Substitutions in a nanobody against a Bacillus cereus group protein

The target is a group-specific protein from the Bacillus cereus group, or possibly one domain of it.

Target sequence: MELYSFLEGEILFDKSGDLKKLKGIAISEFENYRVSSDKVKGISHWLQSSFIKIQSALKANDELKASYIVQTSTWTLLEGIWAINNKPVPPAGSVLKYIKTLSIVPVNFEDYINRLFLGDTKDRIKVAIELIEWVLHK

Starting nanobody: QVQLQESGGGLVQAGGSLRLSCAVSGIKDGSSTMYWYRQAPGKQRELVAIIFDSGSINYADSAKGRFTISRDNTKNTVYLQMDNLKPEDTAVYYCNARDLAENYWGQGTQVTVSS

In silico complex, binder last:
């Protein structure tokens, strides 16, 4: 979704007015955005499955599998956080840029994000589990 | 070995308050995410509140605005302050601790709210 690019772009030249029209459409879509019930159900189902699989891997003392599932679930987890805020998900390359602008987030959210991506293996798994549960019960 | 012991339950009139405590012993790697659940007769156990390791808190809709979960790490105790109690809050209340694969339950404390 390129909505964020149009919202933040400065129009330097727009001879036909087409860029101004596109930016106006993007602003309207952003202001009117509502996450669909189907999207919420899909995110919830995915994260519930991930939670169960991470717990099963940890019970089997399979830290590599738990870490793998954490990594493959991270995008859906971020989608869940945006869904809680009722905002469209930014492009993957800019998601961290906009994460600080979210208003409905867990306490110490920046610390959670740092630990999720930069922490050691056990810390990353622990934080992922906590974030998943936070999303699932919000 | 991790042990959880709830206390503070009892009989209270509607509109009253109770404070539940969950004393936690045996946790070695710092704090864990702590939960309060409740189970009314004939109903499924339901989540009431979560306090995460970070201090973040989630409440079930039925608890919002009336219940407050908190933690005192110097006493290794988690609390549930329940205000403006209603007869539908009558249940056995359980604390639960989870840390990675470890999942521990207390034995429960009865809360009865009379009309």
């Amino acid at each position: 979704m390129e909505l964020y690019s149009f919202l933040e772009g400065e129009i330097l030249f727009d001879k036909s007015g087409d860029l101004k029209k596109l930016k106006g459409i993007a602003i309207s879509e952003f202001e009117n955005y509502r996450v669909s019930s189907d999207k919420v159900k899909g995110i919830s189902h995915w994260l519930q499955s991930s939670f169960i699989k991470i717990q099963s891997a940890l019970k089997a003392n399979d830290e590599l599998k738990a870490s793998y599932i954490v990594q493959t679930s991270t995008w859906t987890l971020l989608e869940g956080i945006w869904a809680i805020n009722n905002k469209p998900v930014p492009p993957a390359g800019s998601v961290l840029k906009y994460i600080k602008t979210l208003s409905i987030v867990p306490v110490n959210f920046e610390d959670y994000i740092n630990r999720l991506f930069l922490g050691d293996t056990k810390d990353r798994i622990k934080v992922a589990i906590e974030l998943i549960e936070w999303v699932l019960h919000k | 070995q991790v042990q959880l012991q709830e206390s503070g339950g009892g009989l209270v009139q509607a509109g009253g308050s109770l404070r539940l405590s969950c004393a936690v012993s045996g946790i070695k790697d710092g704090s864990s995410t702590m939960y309060w659940y409740r189970q009314a007769p004939g109903k499924q156990r339901e989540l009431v509140a979560i306090i995460f390791d970070s201090g973040s808190i989630n409440y079930a809709d039925s608890a919002k605005g009336r219940f407050t979960i908190s933690r005192d790490n110097t006493k290794n105790t988690v609390y549930l302050q329940m205000d403006n109690l209603k007869p539908e809050d009558t249940a056995v209340y359980y604390c639960n601790a989870r840390d990675l694969a470890e999942n521990y339950w207390g034995q429960g404390t009865q809360v009865t709210v009379s009309s």

Every structure and outcome here is computed, and none is measured. Residues are numbered sequentially along each chain, without an antibody numbering scheme.

The nanobody sits against a largely helical surface. Its Y35 (CDR1) hydrogen-bonds to target E133, and its R98 (CDR3) forms a salt bridge with the same glutamate. From CDR2, F52 rests on target E130, E133 and W134, while S54 and S56 reach target Y112, P106 and V107. Each candidate is compared with the parent sequence, the best design so far.

Problem: What does S31→T + S54→D + R98→K do?

Solution: It is predicted to weaken binding greatly. In the parent sequence, these positions hydrogen-bond to target K126 and Y112 and pair with target E133, respectively. The candidate has no reliable pose, and the three effects cannot be separated.

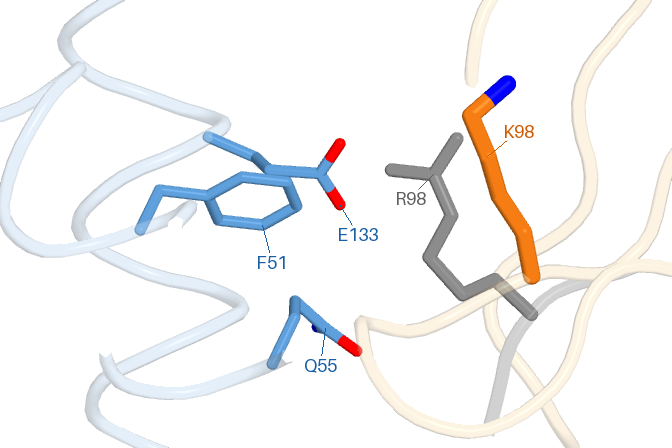
R98→K overlaid on the parent pose near target F51, Q55 and E133, with the old side chain gray, the new one orange and target residues blue. These views use one predicted model apiece and draw its polar contacts as dashes; the discussion ignores those that don't recur across predictions.

Problem: How does D53→E fare in CDR2?

Solution: It is predicted to be neutral, so the parent sequence stays. Either acid forms a salt bridge with target K126 while lying near the like-charged target E130. Packing on K126 and binder S31's backbone hydrogen bond to it disappear, apparently at little cost.

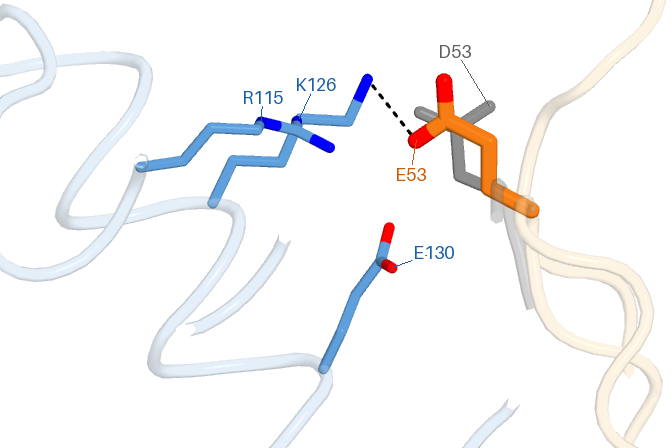
D53→E with target R115, K126 and E130.

Problem: What happens with N58→D in CDR2?

Solution: This is a poorer predicted binder. N58 hydrogen-bonds to target W134, including its backbone, and to target K138. Aspartate has a similar shape but lacks the amide's hydrogen-bond donor, which may be why no dependable pose emerges.

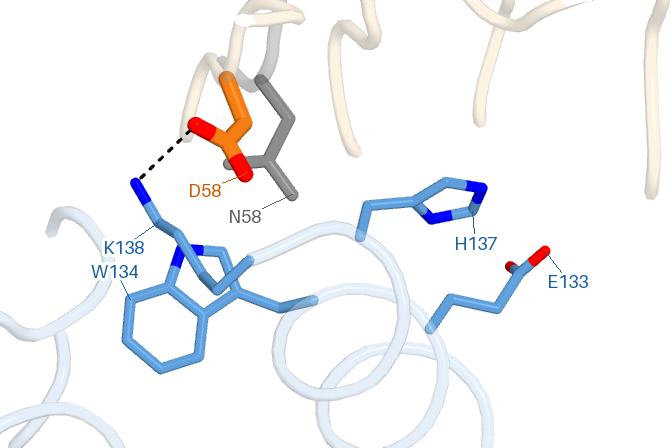
N58→D with target E133, W134, H137 and K138.

Problem: What about T33→R + Y35→K + N58→D?

Solution: The candidate is expected to be a much weaker binder. T33 only grazes target E130, whereas Y35 and N58 hydrogen-bond to target E133 and W134. Positive charges might seem suited to these glutamates, but the placement becomes uncertain, and N58→D is already unfavorable alone.

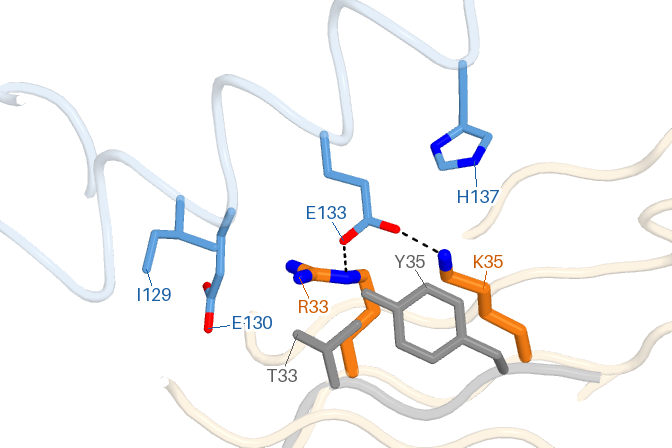
T33→R + Y35→K with target I129, E130, E133 and H137.

Problem: What does T33→Q do alone?

Solution: It is predicted to destabilize the complex severely. Threonine's faint contact with target E130 does not explain the loss of a well-defined pose. Perhaps long side chains do not fit here, which would apply to arginine too.

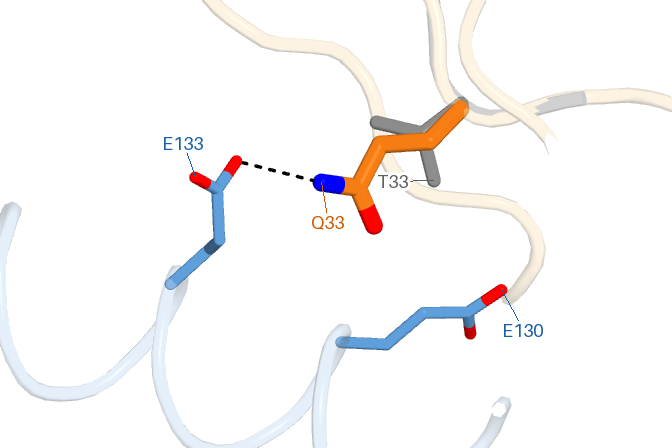
T33→Q with target E130 and E133.

Problem: How does S56→Y fare?

Solution: It is predicted to be strongly deleterious. Serine nestles against target P106 and V107 and hydrogen-bonds to the V107 backbone. Tyrosine yields no trustworthy pose, plausibly because its ring crowds this target loop.

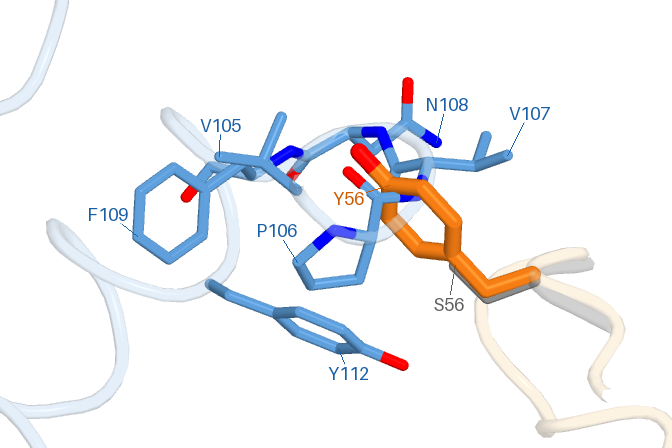
S56→Y overlaid on the parent pose near target P106, V107 and Y112.

Problem: What follows from F52→W + S56→F + N58→M?

Solution: The result is a far poorer predicted binder, with no settled pose. The set enlarges the ring on target W134 and removes the polar groups bonding to target V107, W134 and K138. Any of these changes could be responsible.

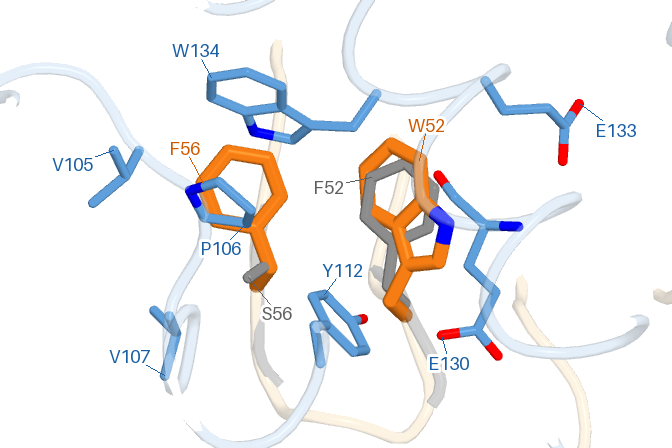
F52→W + S56→F overlaid on the parent pose near target P106, V107, E130, E133 and W134.

Problem: What is the effect of Y35→L?

Solution: It is predicted to weaken binding. Tyrosine both lies against target E133 and hydrogen-bonds to it. Leucine is shorter and has no hydroxyl, a likely reason the pose becomes uncertain.

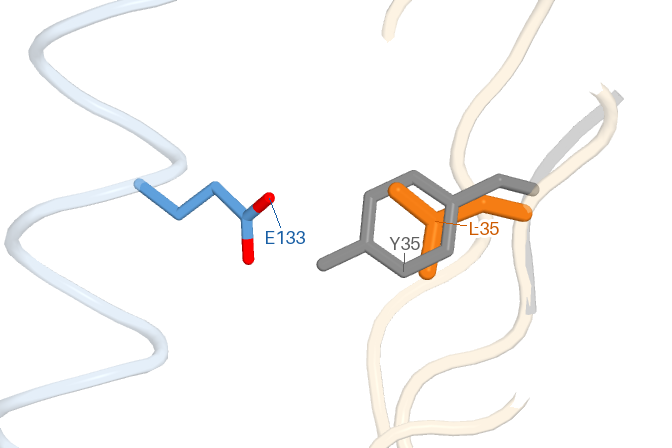
Y35→L with target E133.

Problem: And R98→Q?

Solution: A much weaker binder is expected. Neutral glutamine cannot reproduce the salt bridge to target E133, and the nanobody cannot be placed reliably. Charge probably matters, though the earlier combination leaves open whether lysine could serve.

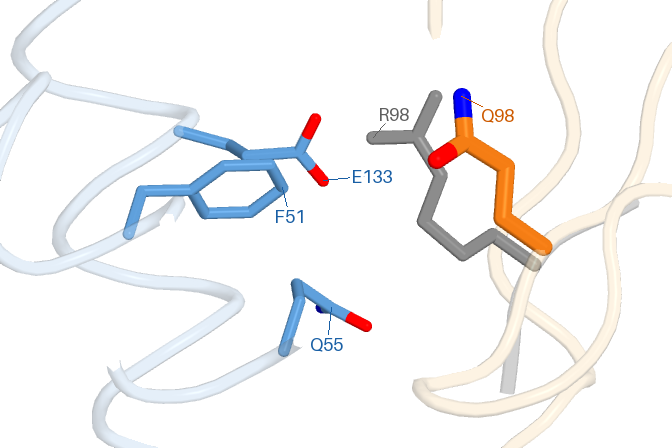
R98→Q overlaid on the parent pose near target F51, Q55 and E133.

Problem: What does F52→Y do?

Solution: It is predicted to strengthen binding greatly, and the candidate becomes the parent sequence. The ring still rests on target E130, E133 and W134, and tyrosine adds a hydrogen bond to the W134 backbone. Binder I50 and N58 also gain packing on target E133 and W134, respectively. The hydroxyl seems to anchor a ring that already fits.

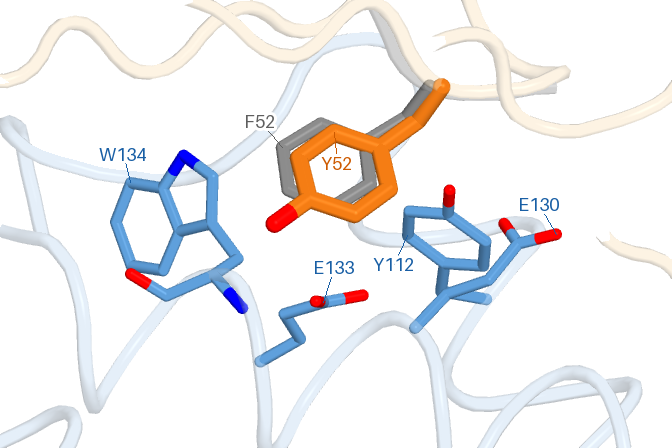
F52→Y with target Y112, E130, E133 and W134.

Problem: How does E102→D fare in CDR3?

Solution: It is predicted to be highly deleterious, leaving no clear pose. E102 has no steady contact with the target, so the contacts offer no explanation. An effect on the shape of CDR3 is possible.

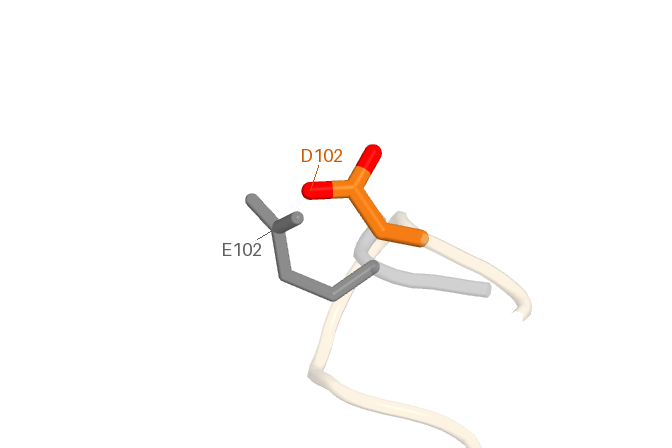
E102→D, with no target residue close enough to draw.

Problem: What happens with S56→P?

Solution: The substitution is predicted to destabilize the complex greatly. Serine touches target P106 and bonds to the target V107 backbone, while proline gives no credible pose. Proline lacks a backbone NH and restricts the chain, which may distort CDR2.

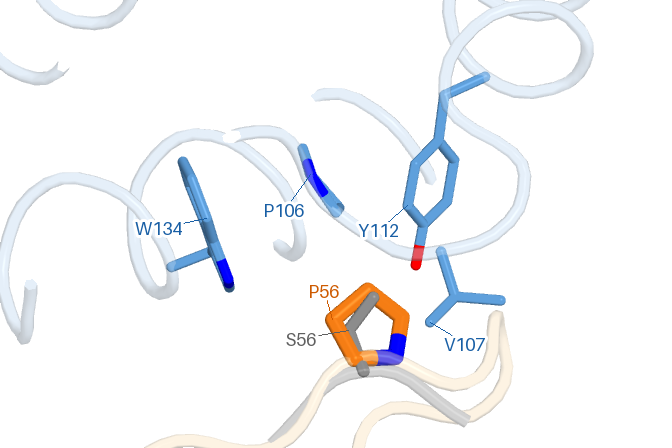
S56→P overlaid on the parent pose near target P106, V107, Y112 and W134.

Problem: What about S54→G + S56→A + I57→L?

Solution: This is a better predicted binder and becomes the parent sequence. Position 54 trades its contacts with target Y112 for backbone hydrogen bonds to target N108 and E130. A56 leaves target P106 and V107 to pack on Y112 and bond to it through its own backbone. L57 makes a backbone hydrogen bond to target W134, which I57 only brushed.

Elsewhere, binder I50 and L100 lose packing on target E133 and I125, and binder D99 loses a salt bridge to target K126. Smaller side chains may let the CDR2 backbone approach the target, but no single substitution can take the credit.

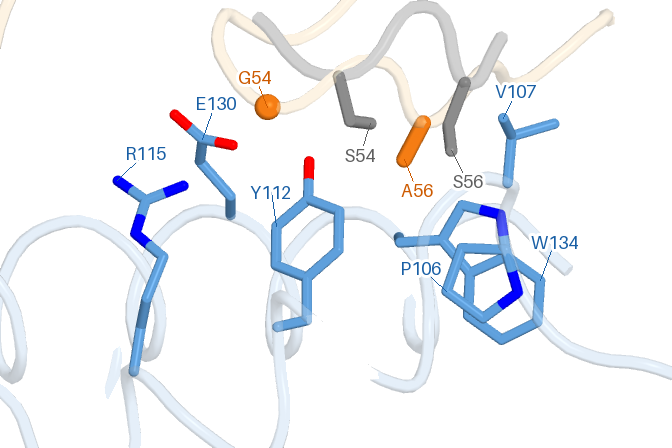
S54→G + S56→A with target P106, V107, Y112, E130 and W134.

Problem: What does N58→G do?

Solution: It is predicted to weaken binding sharply. N58 now packs on target W134 and H137 while bonding to the W134 backbone. Glycine has no side chain for these jobs and gives no reliable pose. Together with the aspartate result, this suggests that the amide itself matters.

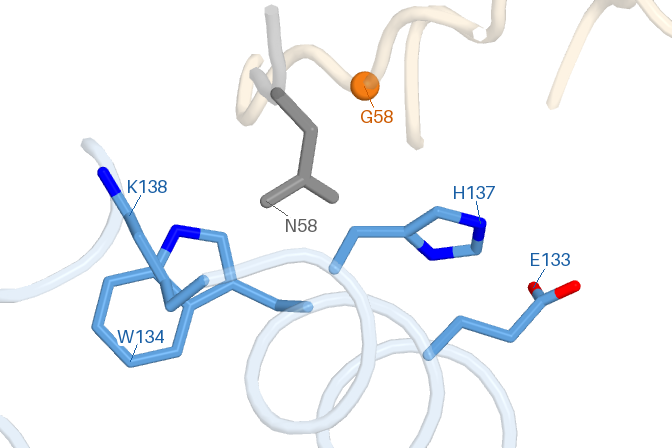
N58→G with target E133, W134, H137 and K138.

Problem: How does N103→Y fare in CDR3?

Solution: It is predicted to be beneficial and is carried forward. Asparagine makes no steady target contact, whereas tyrosine packs on target Q55 and hydrogen-bonds to it, probably thanks to its longer reach. Binder I50 regains target E133, while binder L100 loses its packing on target L58.

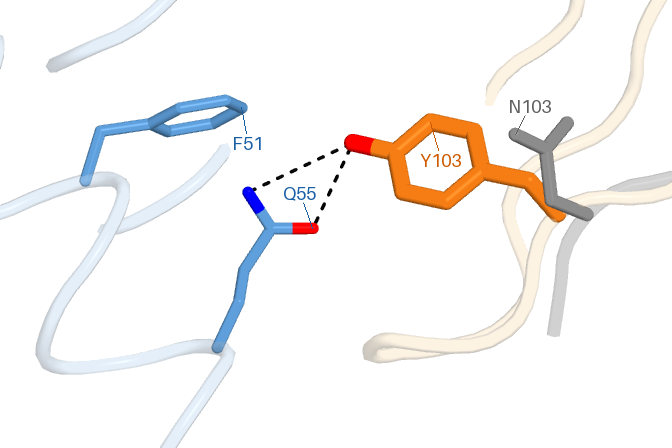
N103→Y with target F51 and Q55.

The best design overall carries F52→Y + S54→G + S56→A + I57→L + N103→Y. It is expected to be a much stronger binder than the starting nanobody, and its interface is modelled with confidence.

Final sequence: QVQLQESGGGLVQAGGSLRLSCAVSGIKDGSSTMYWYRQAPGKQRELVAIIYDGGALNYADSAKGRFTISRDNTKNTVYLQMDNLKPEDTAVYYCNARDLAEYYWGQGTQVTVSS

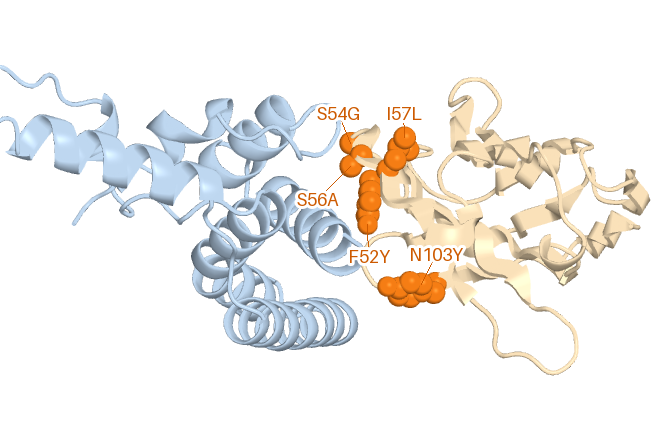
The final complex, with the target pale blue, the binder pale orange and the side chains that differ from the start as orange spheres.

The predictions favor a binder centered on target E133 and W134. E133 is best served by a tyrosine at binder position 35 and an arginine at 98, and the W134 backbone by a tyrosine at 52 and an asparagine at 58. Small residues at binder positions 54 and 56, tested together with L57, suit backbone bonding to target N108, Y112 and E130. Either acid at binder position 53 pairs with target K126, and a tyrosine at 103 extends the interface to target Q55.

On the binder, the predictions argue against long side chains at 33, aromatics or proline at 56, and removing the hydrogen-bonding or charged groups at 35, 58 and 98. They also favor keeping E102, even though it makes no steady contact with the target.